Engineer: The target is bacterial shikimate kinase, with this sequence: MNRLTGKNIYLLGFMATGKSRIGRELAQRLRWPYVDTDQCIEQSTGHSISEIFRLHGEAAFRELESATIRQVAGRSRQVVSLGGGAIMRPENWRVIHESGLTICLTASVDTIVQRVQRKDNRPLLRGRTQEELVKKIQALLDERLPYYQRADFFFESREEVSPYALTDTIYRTISALL

The starting minibinder is: MKKEILKYLQYSGAQELFEAYKRGELEEFLDKKGYLKEFEELVSDAFKNPDDFETQKKAYRFLFKIYQEFKKWKKEKR

In silico complex, binder last:
Amino acid sequence: MNRLTGKNIYLLGFMATGKSRIGRELAQRLRWPYVDTDQCIEQSTGHSISEIFRLHGEAAFRELESATIRQVAGRSRQVVSLGGGAIMRPENWRVIHESGLTICLTASVDTIVQRVQRKDNRPLLRGRTQEELVKKIQALLDERLPYYQRADFFFESREEVSPYALTDTIYRTISALL
Amino acid sequence: MKKEILKYLQYSGAQELFEAYKRGELEEFLDKKGYLKEFEELVSDAFKNPDDFETQKKAYRFLFKIYQEFKKWKKEKR
Repeated sequence: MNRLTGKNIYLLGFMATGKSRIGRELAQRLRWPYVDTDQCIEQSTGHSISEIFRLHGEAAFRELESATIRQVAGRSRQVVSLGGGAIMRPENWRVIHESGLTICLTASVDTIVQRVQRKDNRPLLRGRTQEELVKKIQALLDERLPYYQRADFFFESREEVSPYALTDTIYRTISALL
Repeated sequence: MKKEILKYLQYSGAQELFEAYKRGELEEFLDKKGYLKEFEELVSDAFKNPDDFETQKKAYRFLFKIYQEFKKWKKEKR
């Protein structure tokens, strides 16, 4: 049976890999709704993710995240961007894996560092040398690699390749399988 | 065969592996690790069967594994 029939497409990956940009573009080409689970949580609570952590702690956020994933997985034919830690919880992975195709967006550590350094809202990361930031990001990627490796497909985000071209590659690959 | 592999690596978005393959560096790594035959078979099968989900999935998962190991091998070599 074709795994994509009546299923969702889930985008996984570390921060700054372009999940939102690629996800919106891919959804538009498929004529499917685009869903960002972090945005869903923020809209339903009226708080940013950071505020939820500060007010209620990480455990409360993870429960909201799991509930949101279950709701999204009850629908079909959506392109869904997941929070970077969402798949580390086994119940979340089970729901995602059973309800759709998983695509991991990757990028080099250097690319991730460059993109992280350009953001205005990351003052703690700005206080570090580039070498320190590289080491921190590499450590986080190494920790998460076993979880990302479970994805069905992998696509590399590179500065030399436009988001349009990367989306085209993903779309062509997925369309060939439909 | 080499043309098919180059096309697949480029088309699938495995850009770092594509460039390393063009230089012969990827083949050196694959040979030393004992992966060369498996690589050629999986990638050739994926190129020839663009519509087969399981064939594509096997190739993409293998290439991601190879990518991670190749990066480590390059660091140790240098």

Analyst: Every structure and effect discussed here is a model's prediction, untested by experiment.

Engineer: The first mutant combines A14P, D52Q, Y60W and F64Y in the binder. What do the original residues touch, and what happens?

Analyst: Y60 rests on target F153, F155 and T173, and F64 on target T106, L145, Q149 and F154. Of the loop residues, D52 grazes target L177 and A14 has no lasting contact. The mutant is predicted to bind worse, with no reliable placement on the target. The larger rings may fit poorly, but no single substitution can be blamed.

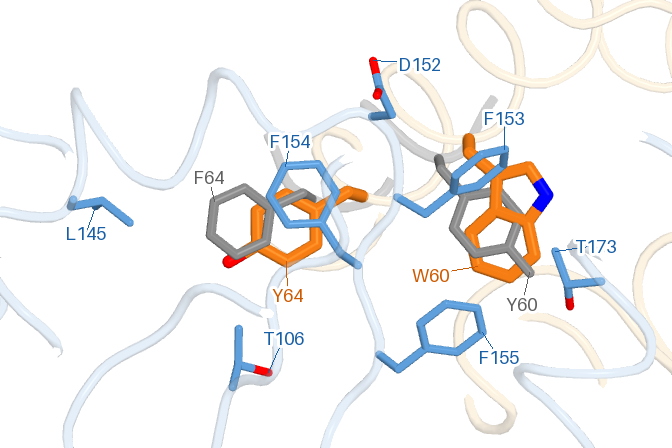
Y60W and F64Y near target F153, F154 and F155, with old side chains in gray, new ones in orange and target residues in blue. Only one of the repeated predictions is pictured each time, with dashes for its possible hydrogen bonds; a bond that most other predictions lack is treated as absent in the text.

Engineer: What about Q56A, made from the starting design?

Analyst: Q56 lies against target F153 and L177. The predicted effect is strongly negative, and the binding position becomes uncertain. Alanine is probably too short to cover those hydrophobic side chains.

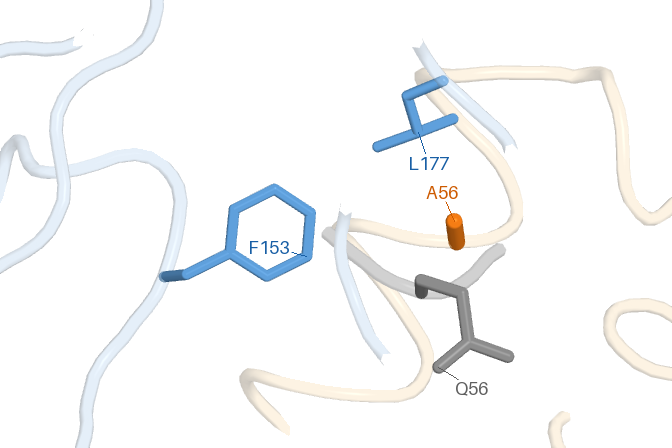
Q56A beside target F153 and L177.

Engineer: And Y60A, at the tyrosine covering target F153, F155 and T173?

Analyst: It is predicted to bind worse, without a dependable arrangement of the two chains. Removing the ring likely leaves the target's phenylalanines with little to pack against.

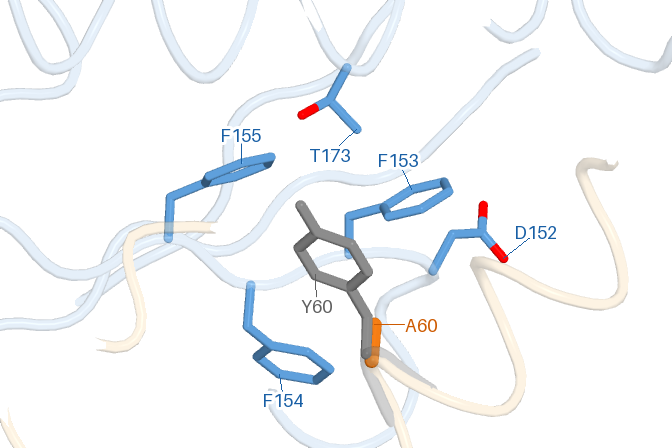
Y60A, overlaid on the earlier pose, near target F153, F155 and T173.

Engineer: How does K57N fare?

Analyst: K57 packs against target D152 and forms a salt bridge with it, though it also sits near the positive target R3. The mutant is predicted to bind much worse, and its placement is unclear. Short, neutral asparagine cannot make that bridge, which seems to matter more than any repulsion from R3.

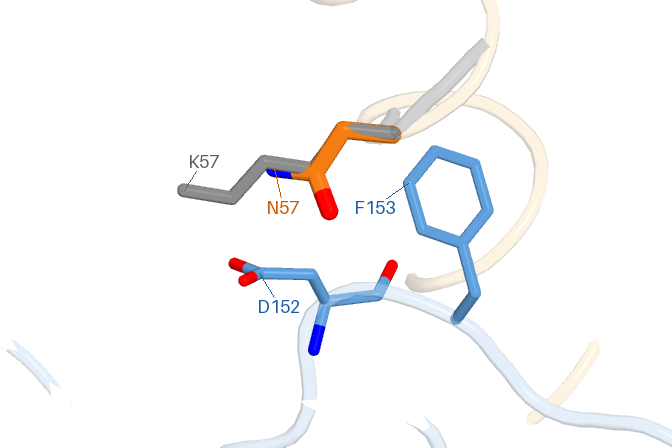
K57N, overlaid on the earlier pose, beside target D152 and F153.

Engineer: What does F64Y do by itself?

Analyst: F64 is the ring sitting against target T106, L145, Q149 and F154. The predicted effect is negative, with no trustworthy pose to inspect. Tyrosine adds only a hydroxyl, so the site may lack the room or a hydrogen-bond partner for it.

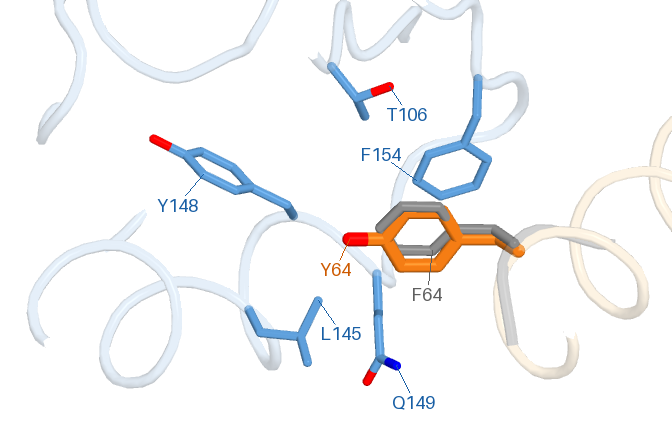
F64Y, overlaid on the earlier pose, among target T106, L145, Q149 and F154.

Engineer: What happens with R61D?

Analyst: R61 hydrogen-bonds to the backbone of target R150 and A151. The predicted effect is large and negative, leaving the docking unresolved. Aspartate cannot donate hydrogen bonds to backbone carbonyls as arginine does, and its charge would probably be unwelcome near target D152.

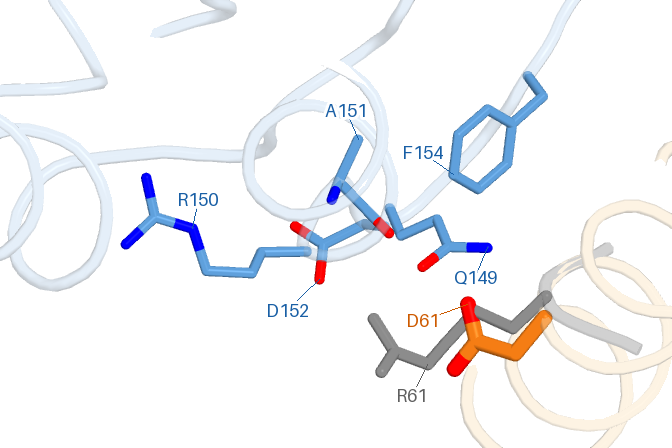
R61D, overlaid on the earlier pose, near target R150, A151 and D152.

Engineer: Take Q15I, D51F, Y60L and R61A together.

Analyst: Q15 leans on target R158, and D51 brushes target A176 and L177. Y60 covers target F153, F155 and T173, while R61 holds the target's backbone at R150 and A151. This mutant is predicted to bind much worse and has no convincing pose. Losing both the ring and the arginine is a plausible cause, although the substitutions cannot be separated.

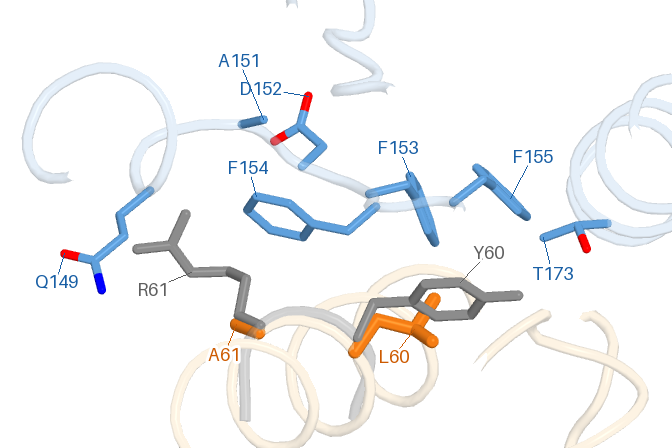
Y60L and R61A, overlaid on the earlier pose, near target A151, D152, F153 and F155.

Engineer: What about P50M?

Analyst: P50 is a loop residue only just reaching target A176 and L177. The mutant is predicted to bind much better and becomes the current lead. M50 merely skims L177, while elsewhere a backbone hydrogen bond appears between binder Y11 and target R172. The methionine's own contacts do not explain the gain. Perhaps removing proline's constraint lets the binder settle differently.

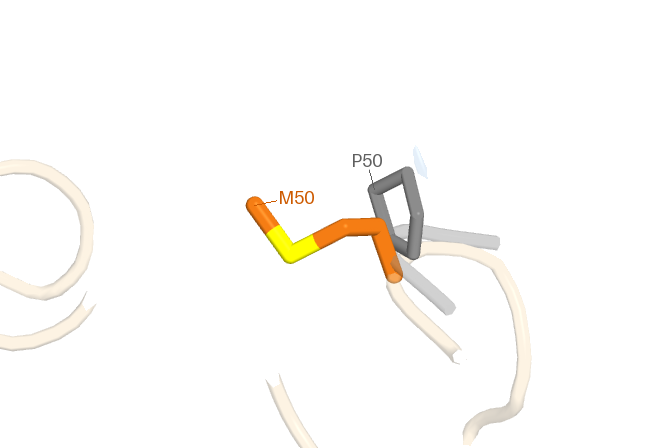
P50M, with no target residue close enough to be drawn.

Engineer: On that background, what do S12T, Q15R, E16D and D51T do?

Analyst: S12 lightly touches target F154 and F155, and D51 does the same with target A176 and L177. Q15 rests on target R158, and E16 sits near the similarly charged target E156. The predicted effect is negative, so the current lead stays. T12 grazes only F155, while R15 and T51 keep the old contacts. D16 gains a salt bridge to R158 but remains near E156. Placing R15 against another arginine may offset that bridge, though this is not isolated.

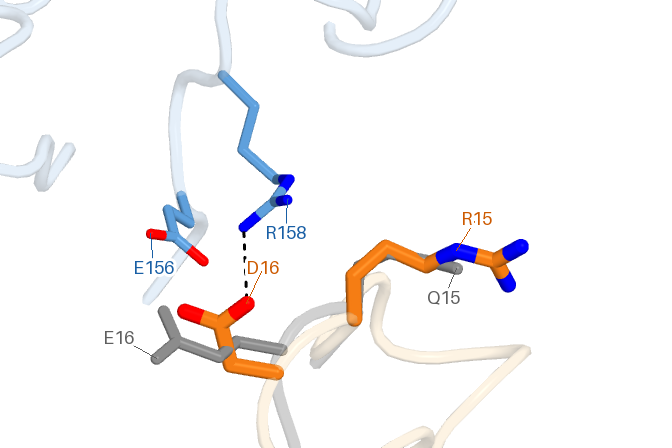
E16D and Q15R beside target E156 and R158.

Engineer: How about Y60H?

Analyst: In the current lead, Y60 packs on target F153, F155 and T173, and hydrogen-bonds to T173. The mutant is predicted to bind better and takes over as the current lead. H60 gives up T173 but lies against F153, F154 and F155, with a hydrogen bond to the backbone of F154. Histidine apparently keeps the flat packing surface that alanine lacks while bringing a ring nitrogen within reach of the target's strand.

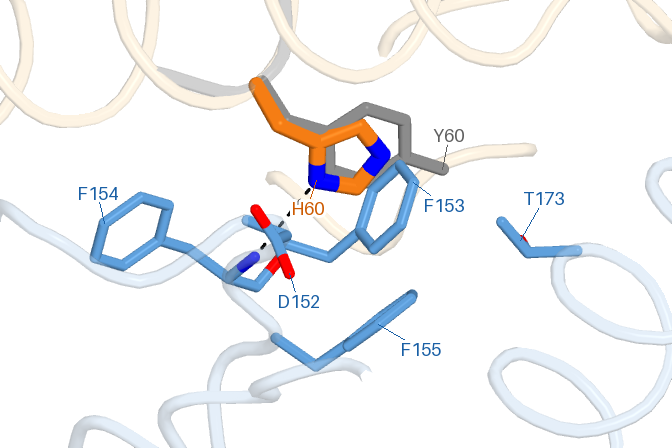
Y60H among target F153, F154, F155 and T173.

Engineer: What comes of adding E4K, Q15L, F53L and Y67W?

Analyst: E4 has no persistent target contact. Q15 packs on target R158 and makes a backbone hydrogen bond with target E156, which Y67 barely reaches. F53 spreads over target R3, L101, D152, F153 and L177. The predicted effect is positive, and all four substitutions enter the current lead.

K4 stays out of contact, and L15 retains glutamine's interactions. L53 narrows its footprint to F153 and L177, W67 now lies on target T106 and A107, and binder K57 gains packing against F153. Tryptophan's broader surface may help, as may a leucine that leaves room for K57, but the credit belongs to the set.

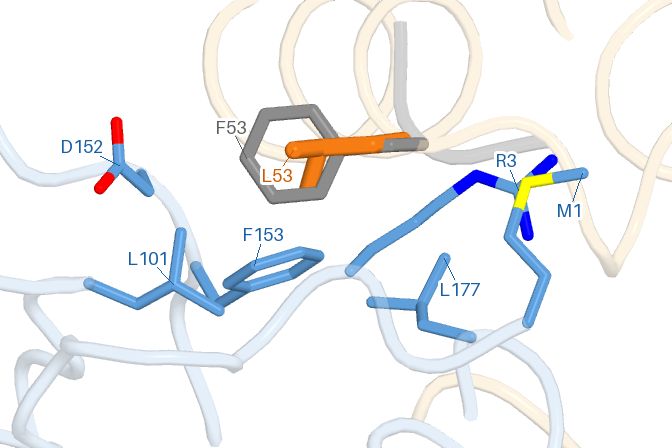
F53L near target R3, L101, D152, F153 and L177.

Engineer: And Q56H?

Analyst: Q56 now packs against target F153. The mutant is predicted to bind much worse. H56 still touches F153, so the contacts offer no clear explanation. Since alanine also does badly, glutamine's particular length and flexibility may suit this spot.

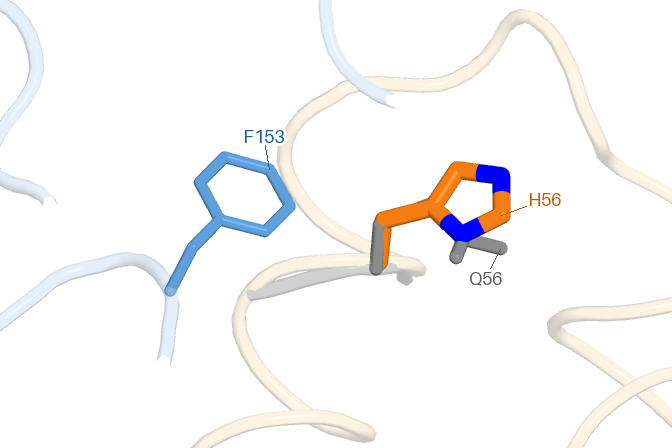
Q56H beside target F153.

Engineer: What is the effect of R61E?

Analyst: Besides bonding to the backbone of target R150 and A151, R61 forms a salt bridge with target D152 in the current lead. The predicted effect is strongly negative. E61 loses those interactions and only brushes target Q149 and F154. Glutamate's extra length over aspartate is no remedy, which suggests the site needs a positive hydrogen-bond donor.

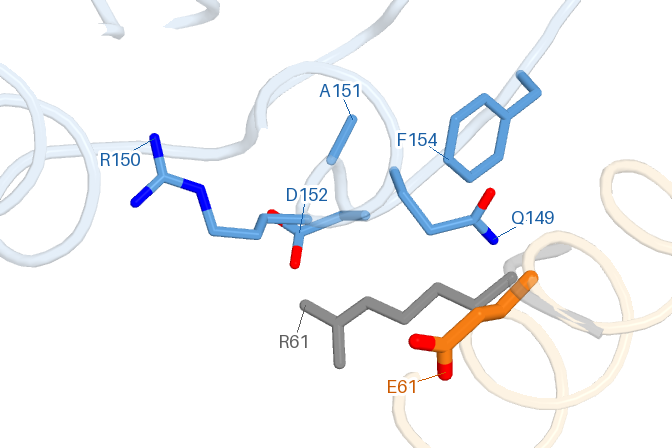
R61E near target Q149, R150, A151, D152 and F154.

Engineer: What about D52N, at the loop residue grazing target L177?

Analyst: Predicted binding is essentially unchanged, and the current lead keeps D52. N52 makes the same faint contact, so the charge at this peripheral position seems to matter little.

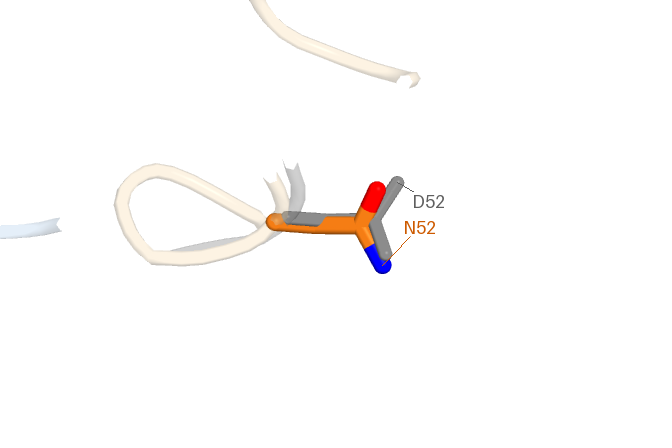
D52N, with no target residue near enough to show.

Engineer: How does H60E turn out?

Analyst: H60 lies along target F153, F154 and F155 and bonds to the F154 backbone. The mutant is predicted to bind much worse, and no credible pose emerges. Glutamate removes the ring and would put a negative charge against a hydrophobic surface, both likely costs.

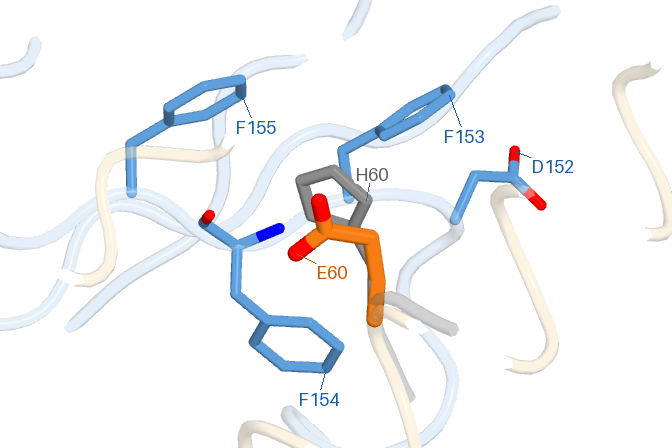
H60E near target D152, F153, F154 and F155.

Engineer: And F64I, where the phenylalanine meets target T106, L145, Q149 and F154?

Analyst: The predicted effect is negative, and large. I64 only just touches F154, and other contacts rearrange. Binder L15 leaves target R158, and binder R61 trades its bond to the target backbone at R150 for one at Q149. Binder E16 moves from target E156 to a salt bridge with R158, and binder S12 gains a backbone hydrogen bond with target T173. These additions evidently do not compensate. Taken with the tyrosine mutant, this suggests the site wants the reach and shape of an unsubstituted phenyl ring.

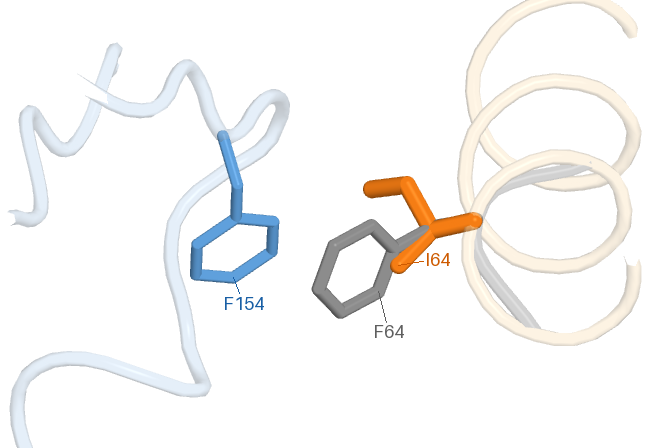
F64I beside target F154, with the old binder overlaid on the new pose.

Engineer: What happens with A14K, L15Y, R61W and F64T?

Analyst: A14 skims target E156, while L15 has a backbone hydrogen bond with it and packs on target R158. R61 holds target R150, A151 and D152, and F64 covers target T106, L145, Q149 and F154. The mutant is predicted to bind much worse.

The binder shifts on the target. K14 hydrogen-bonds to target T173, and Y15 to target D168 and R172, also packing on the latter. Binder S12, E16 and Q56 gain contacts with target T173, R158 and L177, respectively. However, W61 and T64 have no stable contact, and binder W67 leaves target T106. Losing R61 and F64 probably outweighs the additions, consistent with the single substitutions at those positions.

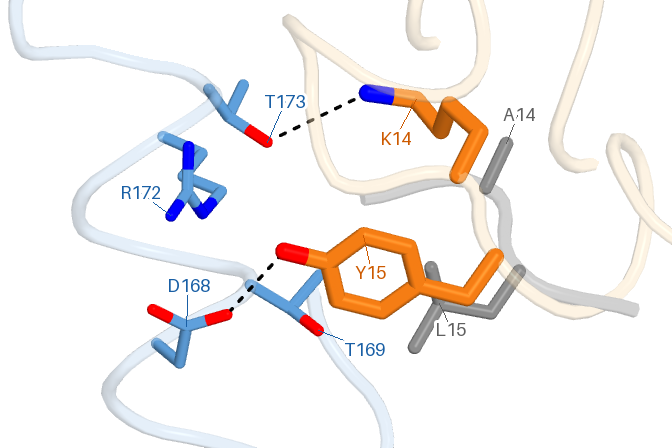
L15Y and A14K near target D168, T169, R172 and T173, with the old binder overlaid on the new pose.

Engineer: Which design comes out best overall?

Analyst: The one carrying E4K, Q15L, P50M, F53L, Y60H and Y67W. It is predicted to bind much better than the starting design, with a confidently modelled interface. Its sequence is: MKKKILKYLQYSGALELFEAYKRGELEEFLDKKGYLKEFEELVSDAFKNMDDLETQKKAHRFLFKIWQEFKKWKKEKR

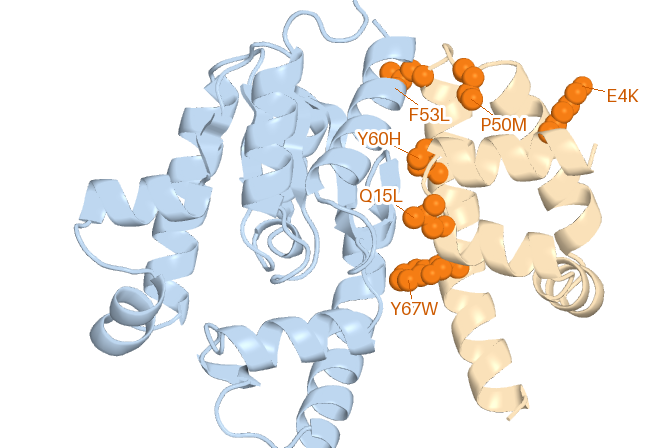
The whole final complex, with the target in pale blue, the binder in pale orange and side chains that differ from the start as orange spheres.

Engineer: So what does this target want from a binder?

Analyst: The predictions favor a helix laid against the target's F153 to F155 strand. On the binder, that means glutamine at 56 against target F153, a ring at 60, best a histidine that can bond to the target's F154 backbone, and phenylalanine at 64 against target T106, L145, Q149 and F154. They also favor positive side chains at 57 and 61, both pairing with target D152, with the arginine at 61 also bonding to the target's backbone at R150 and A151.

Around that core, methionine is preferred to proline at binder position 50, for reasons that remain uncertain. Binder L15 on target R158, L53 on target F153 and L177, and W67 on target T106 and A107 are supported only as a group, together with K4. In the final model, binder E19 also pairs with target R158, and binder Q68 rests on target L145.

The predictions argue against acids at 60 or 61, alanine at 56 or 60, histidine at 56, asparagine at 57, and tyrosine or isoleucine at 64. Extra hydrogen bonds and salt bridges at the edge are not expected to make up for losing that core.